# Mutating a minibinder against GlcG

The target was the GlcG protein from Pseudomonadota. Its binding site was formed mostly by helices and loops, with exposed nonpolar side chains lying among polar and charged ones.

Target sequence: MVDIVPTHRLTHEATMKMLAAGVAKADEIGVKIALAVCDQSCQILGYLVMDGARFFAARTTTKKAMTAASQRLPTGYAAPEQVLSMQIRMDGDFTNMPGGLPIIYDGQVIGGIGAGGAKQEEDVIVAKAALAALGLPETKA

Starting minibinder, 75 residues: MEEKVREILRKMADGKATDEDKDFLFEWALGKGNAIVFMRLIQEVAKEYANTDNYSEMEGAYDEATQILLAAAKQ

Modelled complex:
């Protein structure tokens, strides 16, 4: 009987670890960014804005985490037709800007991590560093 | 027409777009087949900014342009 399935969720310690690692990477490469971590239901579990990060980066960064968790793929690689469809279906809570990565454990997406506020490649570098702090499989950006 | 849309998107990223520019985008997006073209152009202009110091501003413009597109699509 399969009325209930086991699943996994991030601990707040994992969230804090990811945020700290993202800030550390941002400091190392000399950028100011915002970071967001969400669970598999796109609830924001943690959010951090470095001093000096741009305001708009904060808002789009949460969309990166949520989009990556929802589509189960890094943000930034959807075709225009897919992006248009998803924007309509999600009423604008979708982004195709790179910097979002799914958090995958044991074959399940358990959340998303997003970074924003720097250049495209820098956002991706920071998001990857945050995710890597958990020792989970690397996700393409 | 595509070039005019691209120039307005760049103006949005640079903080120079006027209300008339944004009204133009909305009206253009109502045209048959223009929504998919608009989404493609938004993504192409965003790529122009990928390695610039203004990329964060382009992320904001991406979001705002997308909202204009969605408002038109709901008509």
């Amino acid at each position: 009987m399969v009325d209930i399935v086991p699943t996994h969720r991030l601990t707040h310690e994992a969230t804090m670890k990811m945020l700290a690692a993202g800030v550390a990477k941002a400091d190392e490469i000399g950028v100011k960014i915002a970071l967001a971590v969400c669970d598999q239901s796109c609830q924001i579990l943690g959010y951090l804005v470095m001093d000096g990060a741009r305001f708009f980066a904060a808002r789009t960064t949460t969309k990166k985490a949520m989009t990556a968790a929802s589509q189960r793929l890094p943000t930034g690689y959807a075709a225009p037709e897919q992006v248009l469809s998803m924007q309509i279906r999600m009423d604008g809570d979708f982004t195709n800007m790179p910097g979002g990565l799914p958090i995958i454990y044991d074959g399940q997406v358990i959340g998303g991590i997003g970074a924003g506020g720097a250049k495209q490649e820098e956002d991706v570098i920071v998001a990857k560093a945050a995710l890597a702090a958990l020792g989970l499989p690397e996700t393409k950006a | 027409m595509e070039e005019k849309v691209r120039e307005i998107l760049r103006k949005m990223a640079d903080g120079k777009a006027t209300d008339e520019d944004k009204d133009f985008l909305f009206e253009w997006a109502l045209g048959k087949g223009n929504a998919i073209v608009f989404m493609r152009l938004i993504q192409e202009v965003a790529k122009e900014y990928a390695n610039t110091d203004n990329y964060s501003e382009m992320e904001g413009a991406y979001d705002e342009a997308t909202q204009i597109l969605l408002a038109a699509a709901k008509q």

All structures and binding outcomes here were computed predictions, and none came from an assay.

Binder helix 3 lay against a nonpolar patch formed by target P80, V83 and L84. Helix 4 ran past target M97 and several basic residues, including R54, K63 and K64. Each trial mutated the best design so far, called the parent.

## Trial 1: A46L+E59F

In silico, A46L+E59F sharply lowered affinity. In the parent, A46 in helix 3 grazed target M97, while E59 in helix 4 hydrogen-bonded to target T60 and formed a salt bridge with K64. The variant could not be placed reliably, so crowding and lost polar bonds were only possible causes.

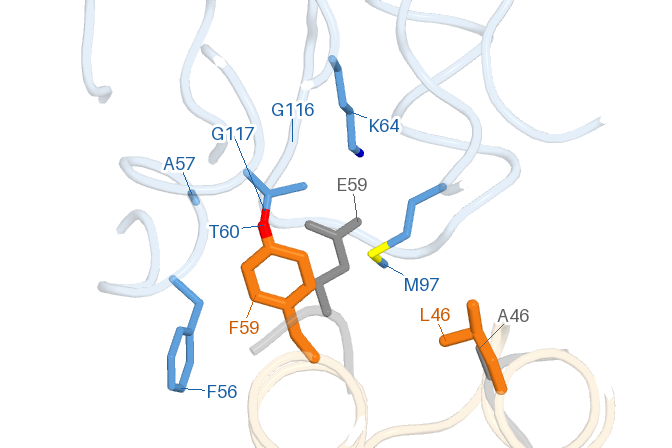
E59F and A46L near target T60, K64 and M97, with old side chains gray, new ones orange and target residues blue. Dashes in these pictures mark polar contacts in a single prediction; a bond that most other predictions lack is treated as absent in the text.

## Trial 2: S56F+E59I

As a result of S56F+E59I, predicted affinity fell steeply. Binder S56, in helix 4, had rested against target R54 and G117. No dependable complex emerged. Phenylalanine may have been too large there, and isoleucine could not supply the charge of binder E59.

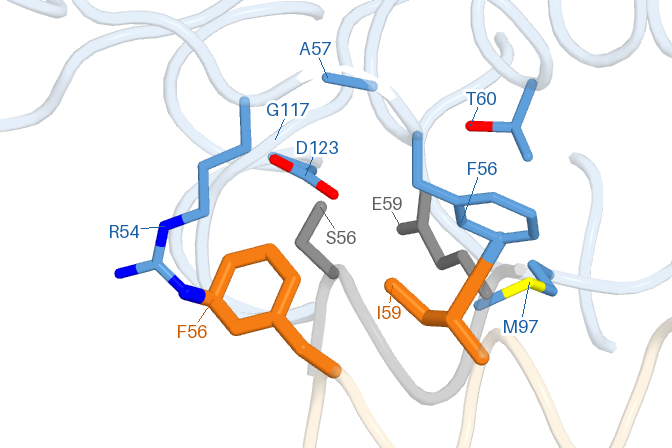
S56F and E59I near target R54, T60 and G117.

## Trial 3: T66V+K74R

With T66V+K74R, modelled binding stayed about level, and the parent was kept. Both helix 4 mutations preserved existing contacts: valine, shaped much like threonine, still touched target Q87, and arginine took over lysine's salt bridge to target D91.

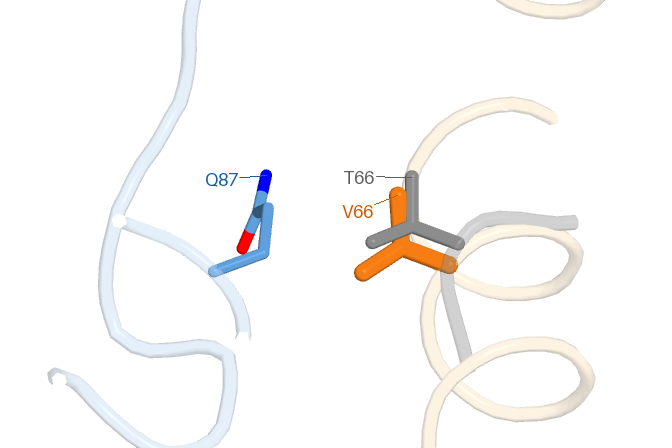
T66V beside target Q87.

## Trial 4: I36L+E59D

Introduced into the parent, I36L+E59D produced no net change in predicted binding and was not retained. Leucine in helix 3 covered target P80, E81 and L84 as isoleucine had. Aspartate, though shorter than glutamate, still reached target T60 and K64. Binder D53 added a backbone hydrogen bond to target R54, without evident benefit.

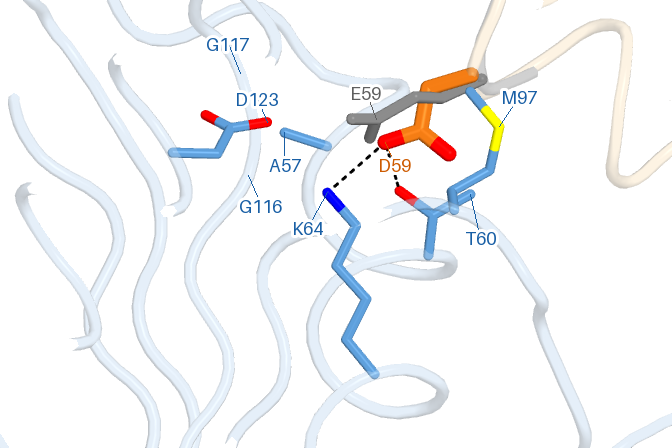
E59D near target T60, K64 and M97.

## Trial 5: Q43I+T52S

Q43I+T52S made a better predicted binder, which became the parent. In helix 3, glutamine's hydrogen bond to target N96 gave way to isoleucine packing against target P80 and V83. Binder Y62 also gained a hydrogen bond to target Q87. Loop residue 52 only brushed target K119 before and after, so better coverage of the nonpolar patch was the likelier explanation, though neither mutation was tested alone.

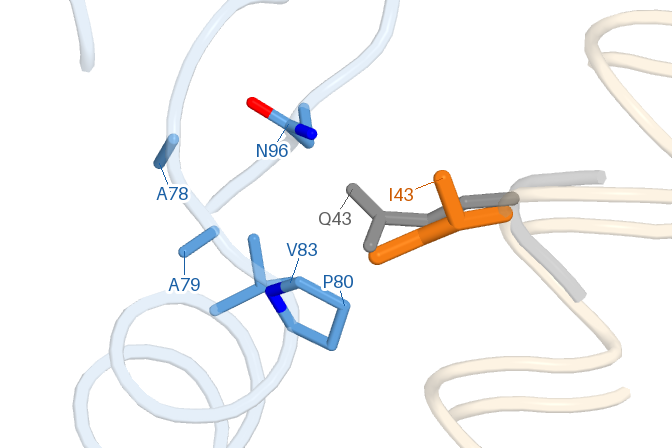
Q43I near target P80, V83 and N96.

## Trial 6: E59S+L69I

In silico, E59S+L69I greatly weakened binding, leaving no trustworthy arrangement to inspect. Serine, short and neutral, could not replace the salt bridge to target K64. Farther along helix 4, L69 had leaned on target L84, and isoleucine's different branching may have disturbed that fit.

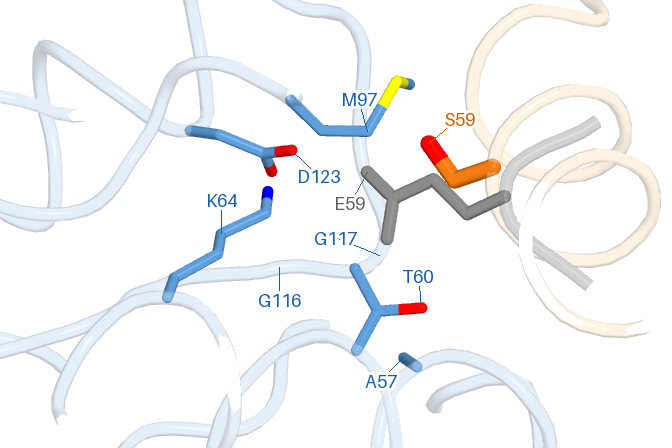
E59S near target T60, K64 and M97.

## Trial 7: A35Y+D53Y

Following A35Y+D53Y, computed affinity dropped heavily. Binder A35 in helix 3 had nestled against target L84, and loop residue D53 had paired with target K119. Tyrosine added bulk at both positions and removed a charge at 53, but the variant's placement was too uncertain to show what mattered.

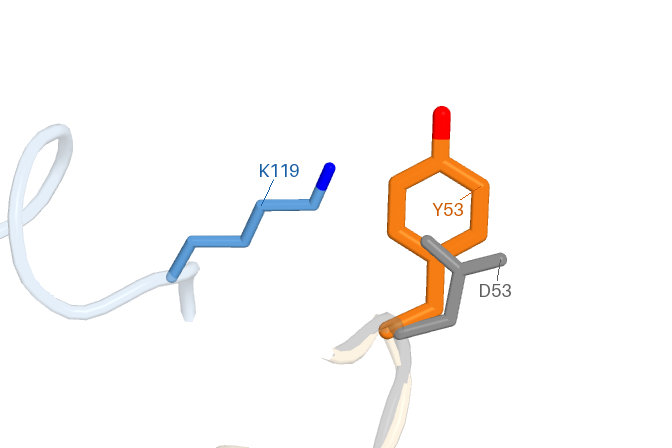
D53Y beside target K119.

## Trial 8: A50E+K74N

With A50E+K74N, predicted binding went far down. At the end of helix 3, A50 had packed against target Q120 and shared a backbone-to-backbone hydrogen bond with it, whereas glutamate hardly reached it. In helix 4, asparagine lost the salt bridge to target D91, and binder Y62 lost its bond to target Q87. Loosening both ends of the interface probably contributed.

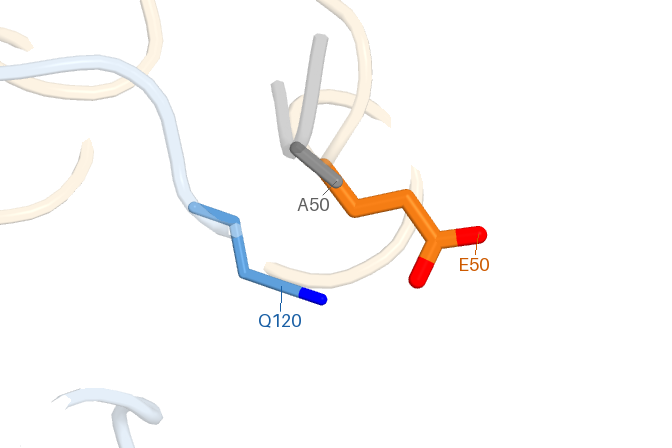
A50E beside target Q120.

## Trial 9: L30Q+K47E

Introduced into the parent, L30Q+K47E left expected binding much the same and was set aside. Neither position, in helices 2 and 3 respectively, made lasting contact with the target before or after. The bond from binder Y62 to target Q87 disappeared here too, suggesting that it was dispensable.

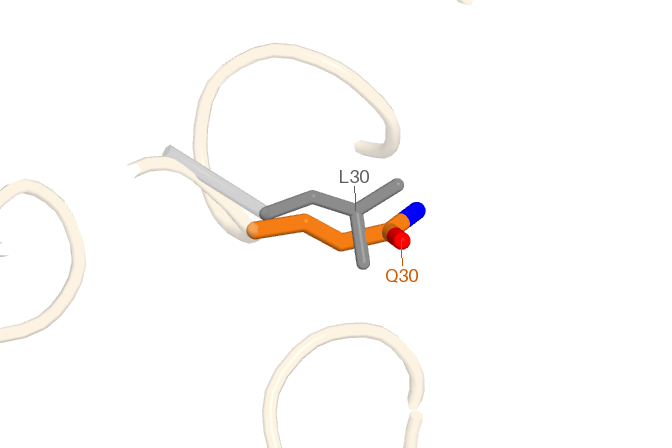
L30Q, with no target residue near enough to draw.

## Trial 10: N51E+D63Q

N51E+D63Q gave a poorer predicted binder than the parent. In helix 4, D63 had formed salt bridges with target R59 and K63, while glutamine offered a hydrogen bond to K63 and packing against T60. Binder loop residue 51 remained at the fringe of target K119, so the lost charge pairing seemed the more plausible cause.

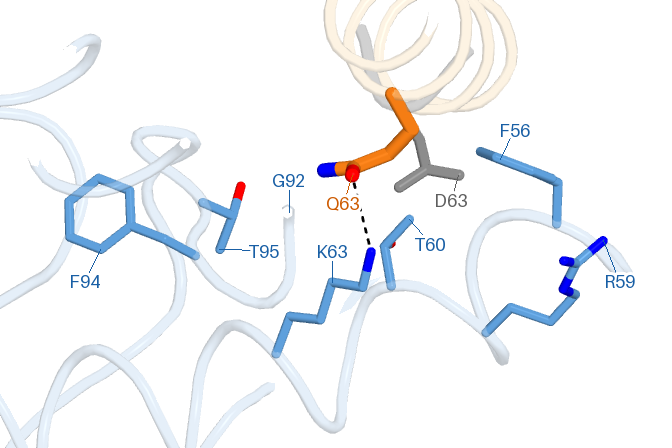
D63Q near target R59, T60 and K63.

## Trial 11: I36L+Y55S

In silico, I36L+Y55S raised affinity, and both mutations were carried forward. Leucine kept isoleucine's contacts. Early in helix 4, Y55 had spread across target M97, K119 and Q120. Serine touched only K119, but binder A46 gained a backbone hydrogen bond to target Q120. Since I36L had been part of a neutral pair in trial 4, a reasonable inference was that removing the ring let helix 3 settle closer.

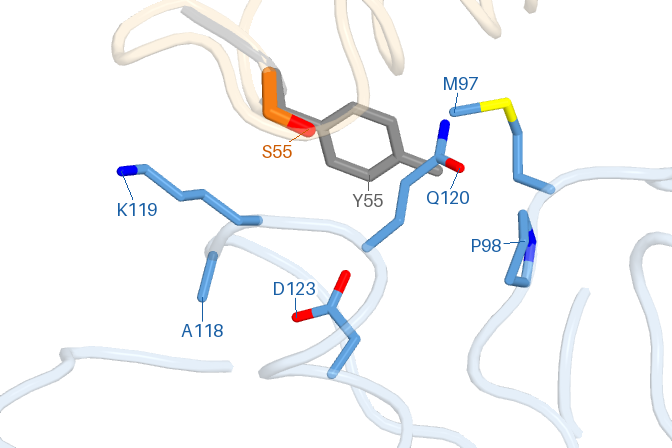
Y55S near target M97, K119 and Q120.

## Trial 12: L36K+D53L

As a result of L36K+D53L, predicted affinity decreased sharply. Lysine retained contact with target L84 but lost P80 and E81, and neighboring binder A35 came away from L84. In the loop, leucine traded the salt bridge with target K119 for a backbone hydrogen bond to R54. A charged side chain probably suited the nonpolar patch poorly, although either mutation could have contributed.

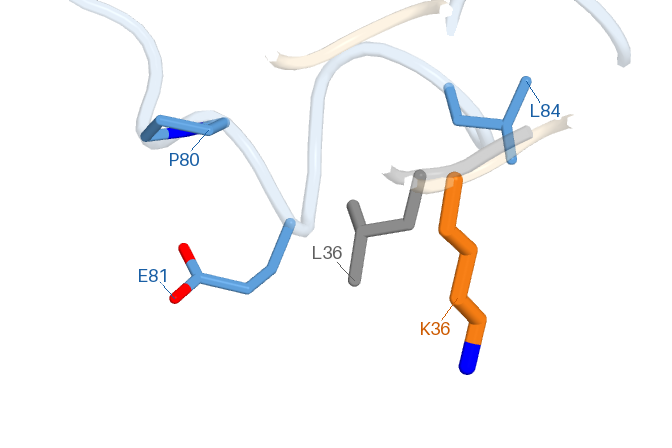
L36K near target P80, E81 and L84.

## Trial 13: S55A+E59D

With S55A+E59D, modelled binding went up, and this variant became the parent. Alanine still touched target K119. Aspartate kept the salt bridge to target K64 and packed against T60 instead of hydrogen-bonding to it. Binder D63 also came against target T60, while binder D53 exchanged its salt bridge with target K119 for a backbone hydrogen bond to R54. Alanine's preference for helices may have helped, as may a closer fit around the shorter acid.

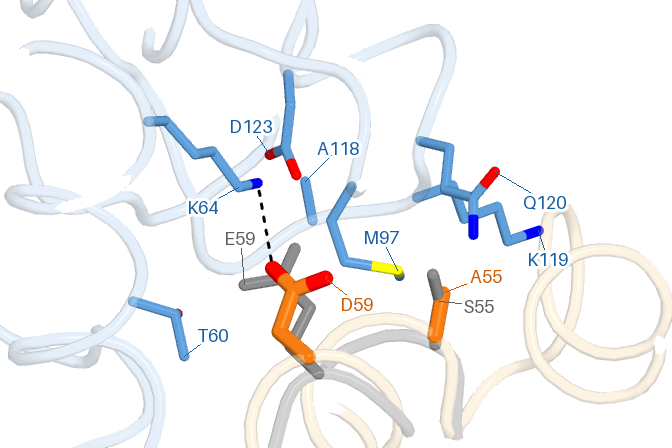
S55A and E59D near target T60, K64 and K119.

## Trial 14: D59E+D63E

Introduced into the parent, D59E+D63E produced no clear shift in computed binding, so the aspartates stayed. The longer acids preserved the salt bridges to target K64 and K63, respectively, despite small changes in packing. Charge appeared to matter more than length along this part of helix 4.

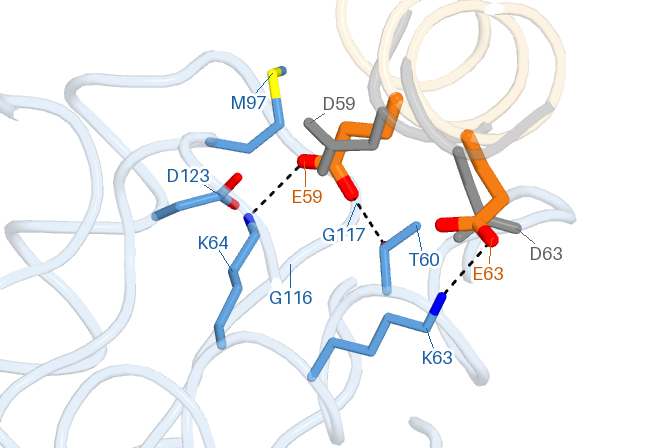
D59E and D63E near target T60, K63 and K64.

## Trial 15: A50V+D59P

A50V+D59P was predicted to make a far poorer binder, and no convincing complex formed. Proline removed the acid facing target K64 and, lacking a backbone amide hydrogen, may have distorted helix 4. Valine may also have hindered the backbone's close approach to target Q120.

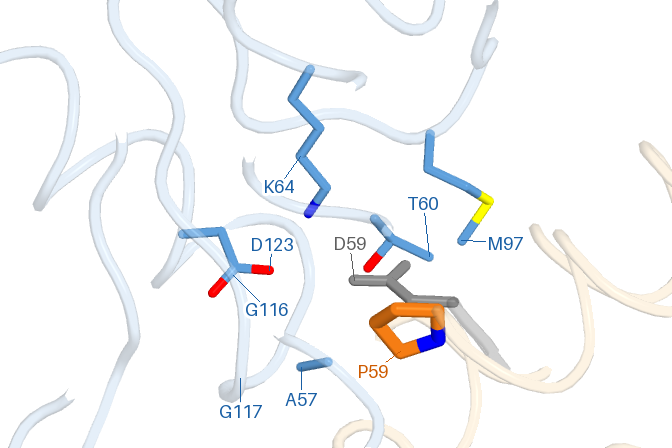
D59P laid onto the parent's pose, near target T60, K64 and M97.

## Trial 16: N51Y+A55Y

In silico, N51Y+A55Y lowered affinity. Binder N51 had by now formed a backbone hydrogen bond to target K119, which tyrosine lost. Binder Y55 recovered its contacts with target M97 and Q120, but binder A46 and A50 lost their backbone bonds to Q120. Regained bonds from binder D53 and D59 evidently did not compensate. The bulky rings may have displaced the end of helix 3.

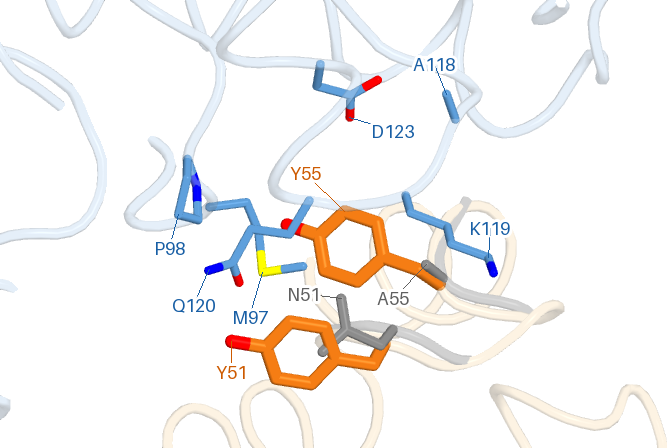
N51Y and A55Y with target M97, K119 and Q120.

## Trial 17: N51E+S56A

After N51E+S56A, predicted affinity held roughly steady, and the parent remained. Glutamate kept the backbone bond to target K119 but approached the like charge of target E121. Alanine kept contact with target G117 and added R54. These effects were perhaps small or offsetting.

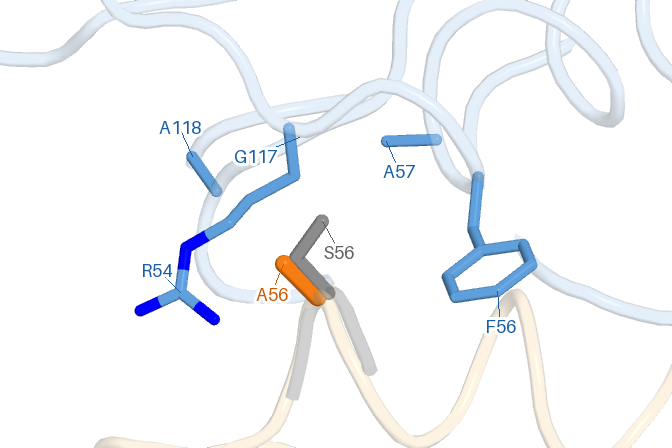
S56A near target R54 and G117.

## The final design

The best design came from trial 13 and carried I36L+Q43I+T52S+Y55A+E59D relative to the start. Its predicted binding was far better than that of the starting design, and its interface was modelled with confidence.

Final sequence: MEEKVREILRKMADGKATDEDKDFLFEWALGKGNALVFMRLIIEVAKEYANSDNASEMDGAYDEATQILLAAAKQ

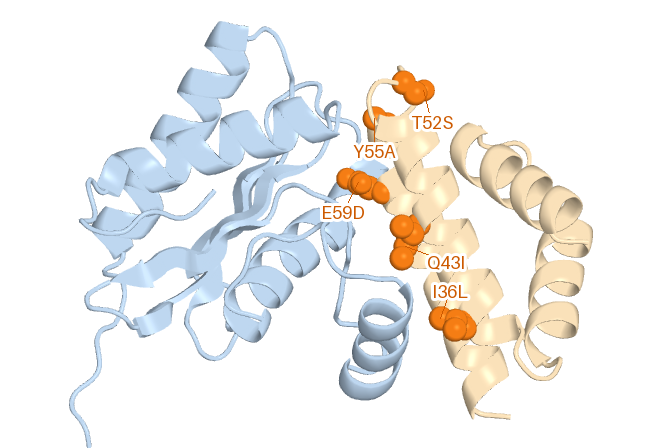
The final complex, with the target pale blue, the binder pale orange and side chains that differ from the start as orange spheres.

## What this target wants from a binder

The predictions favored a nonpolar face on helix 3, with binder A35, L36, M39 and I43 covering the patch around target P80, V83 and L84. Either leucine or isoleucine appeared to suit position 36. From helix 4, L69 and L70 extended this packing over target L84, Q87 and I88, while binder Y62 lay against target T95, N96 and M97.

They also favored acids at binder positions 59 and 63, facing target K64 and K63, with aspartate or glutamate tolerated. Every variant lacking the acid at 59 fared far worse, although each carried a second mutation. Further salt bridges joined binder E57 to target R54, and lysine or arginine at binder position 74 to target D91.

Near the target loop from G117 to Q120, the models preferred small binder residues: alanine at 46 and 50, and alanine or serine at 55 and 56. These seemed to leave room for backbone hydrogen bonds. Judging from paired mutations, the changes to avoid were added bulk beside that loop, a charge at binder position 36, and removal of the acids facing the target's K63 and K64.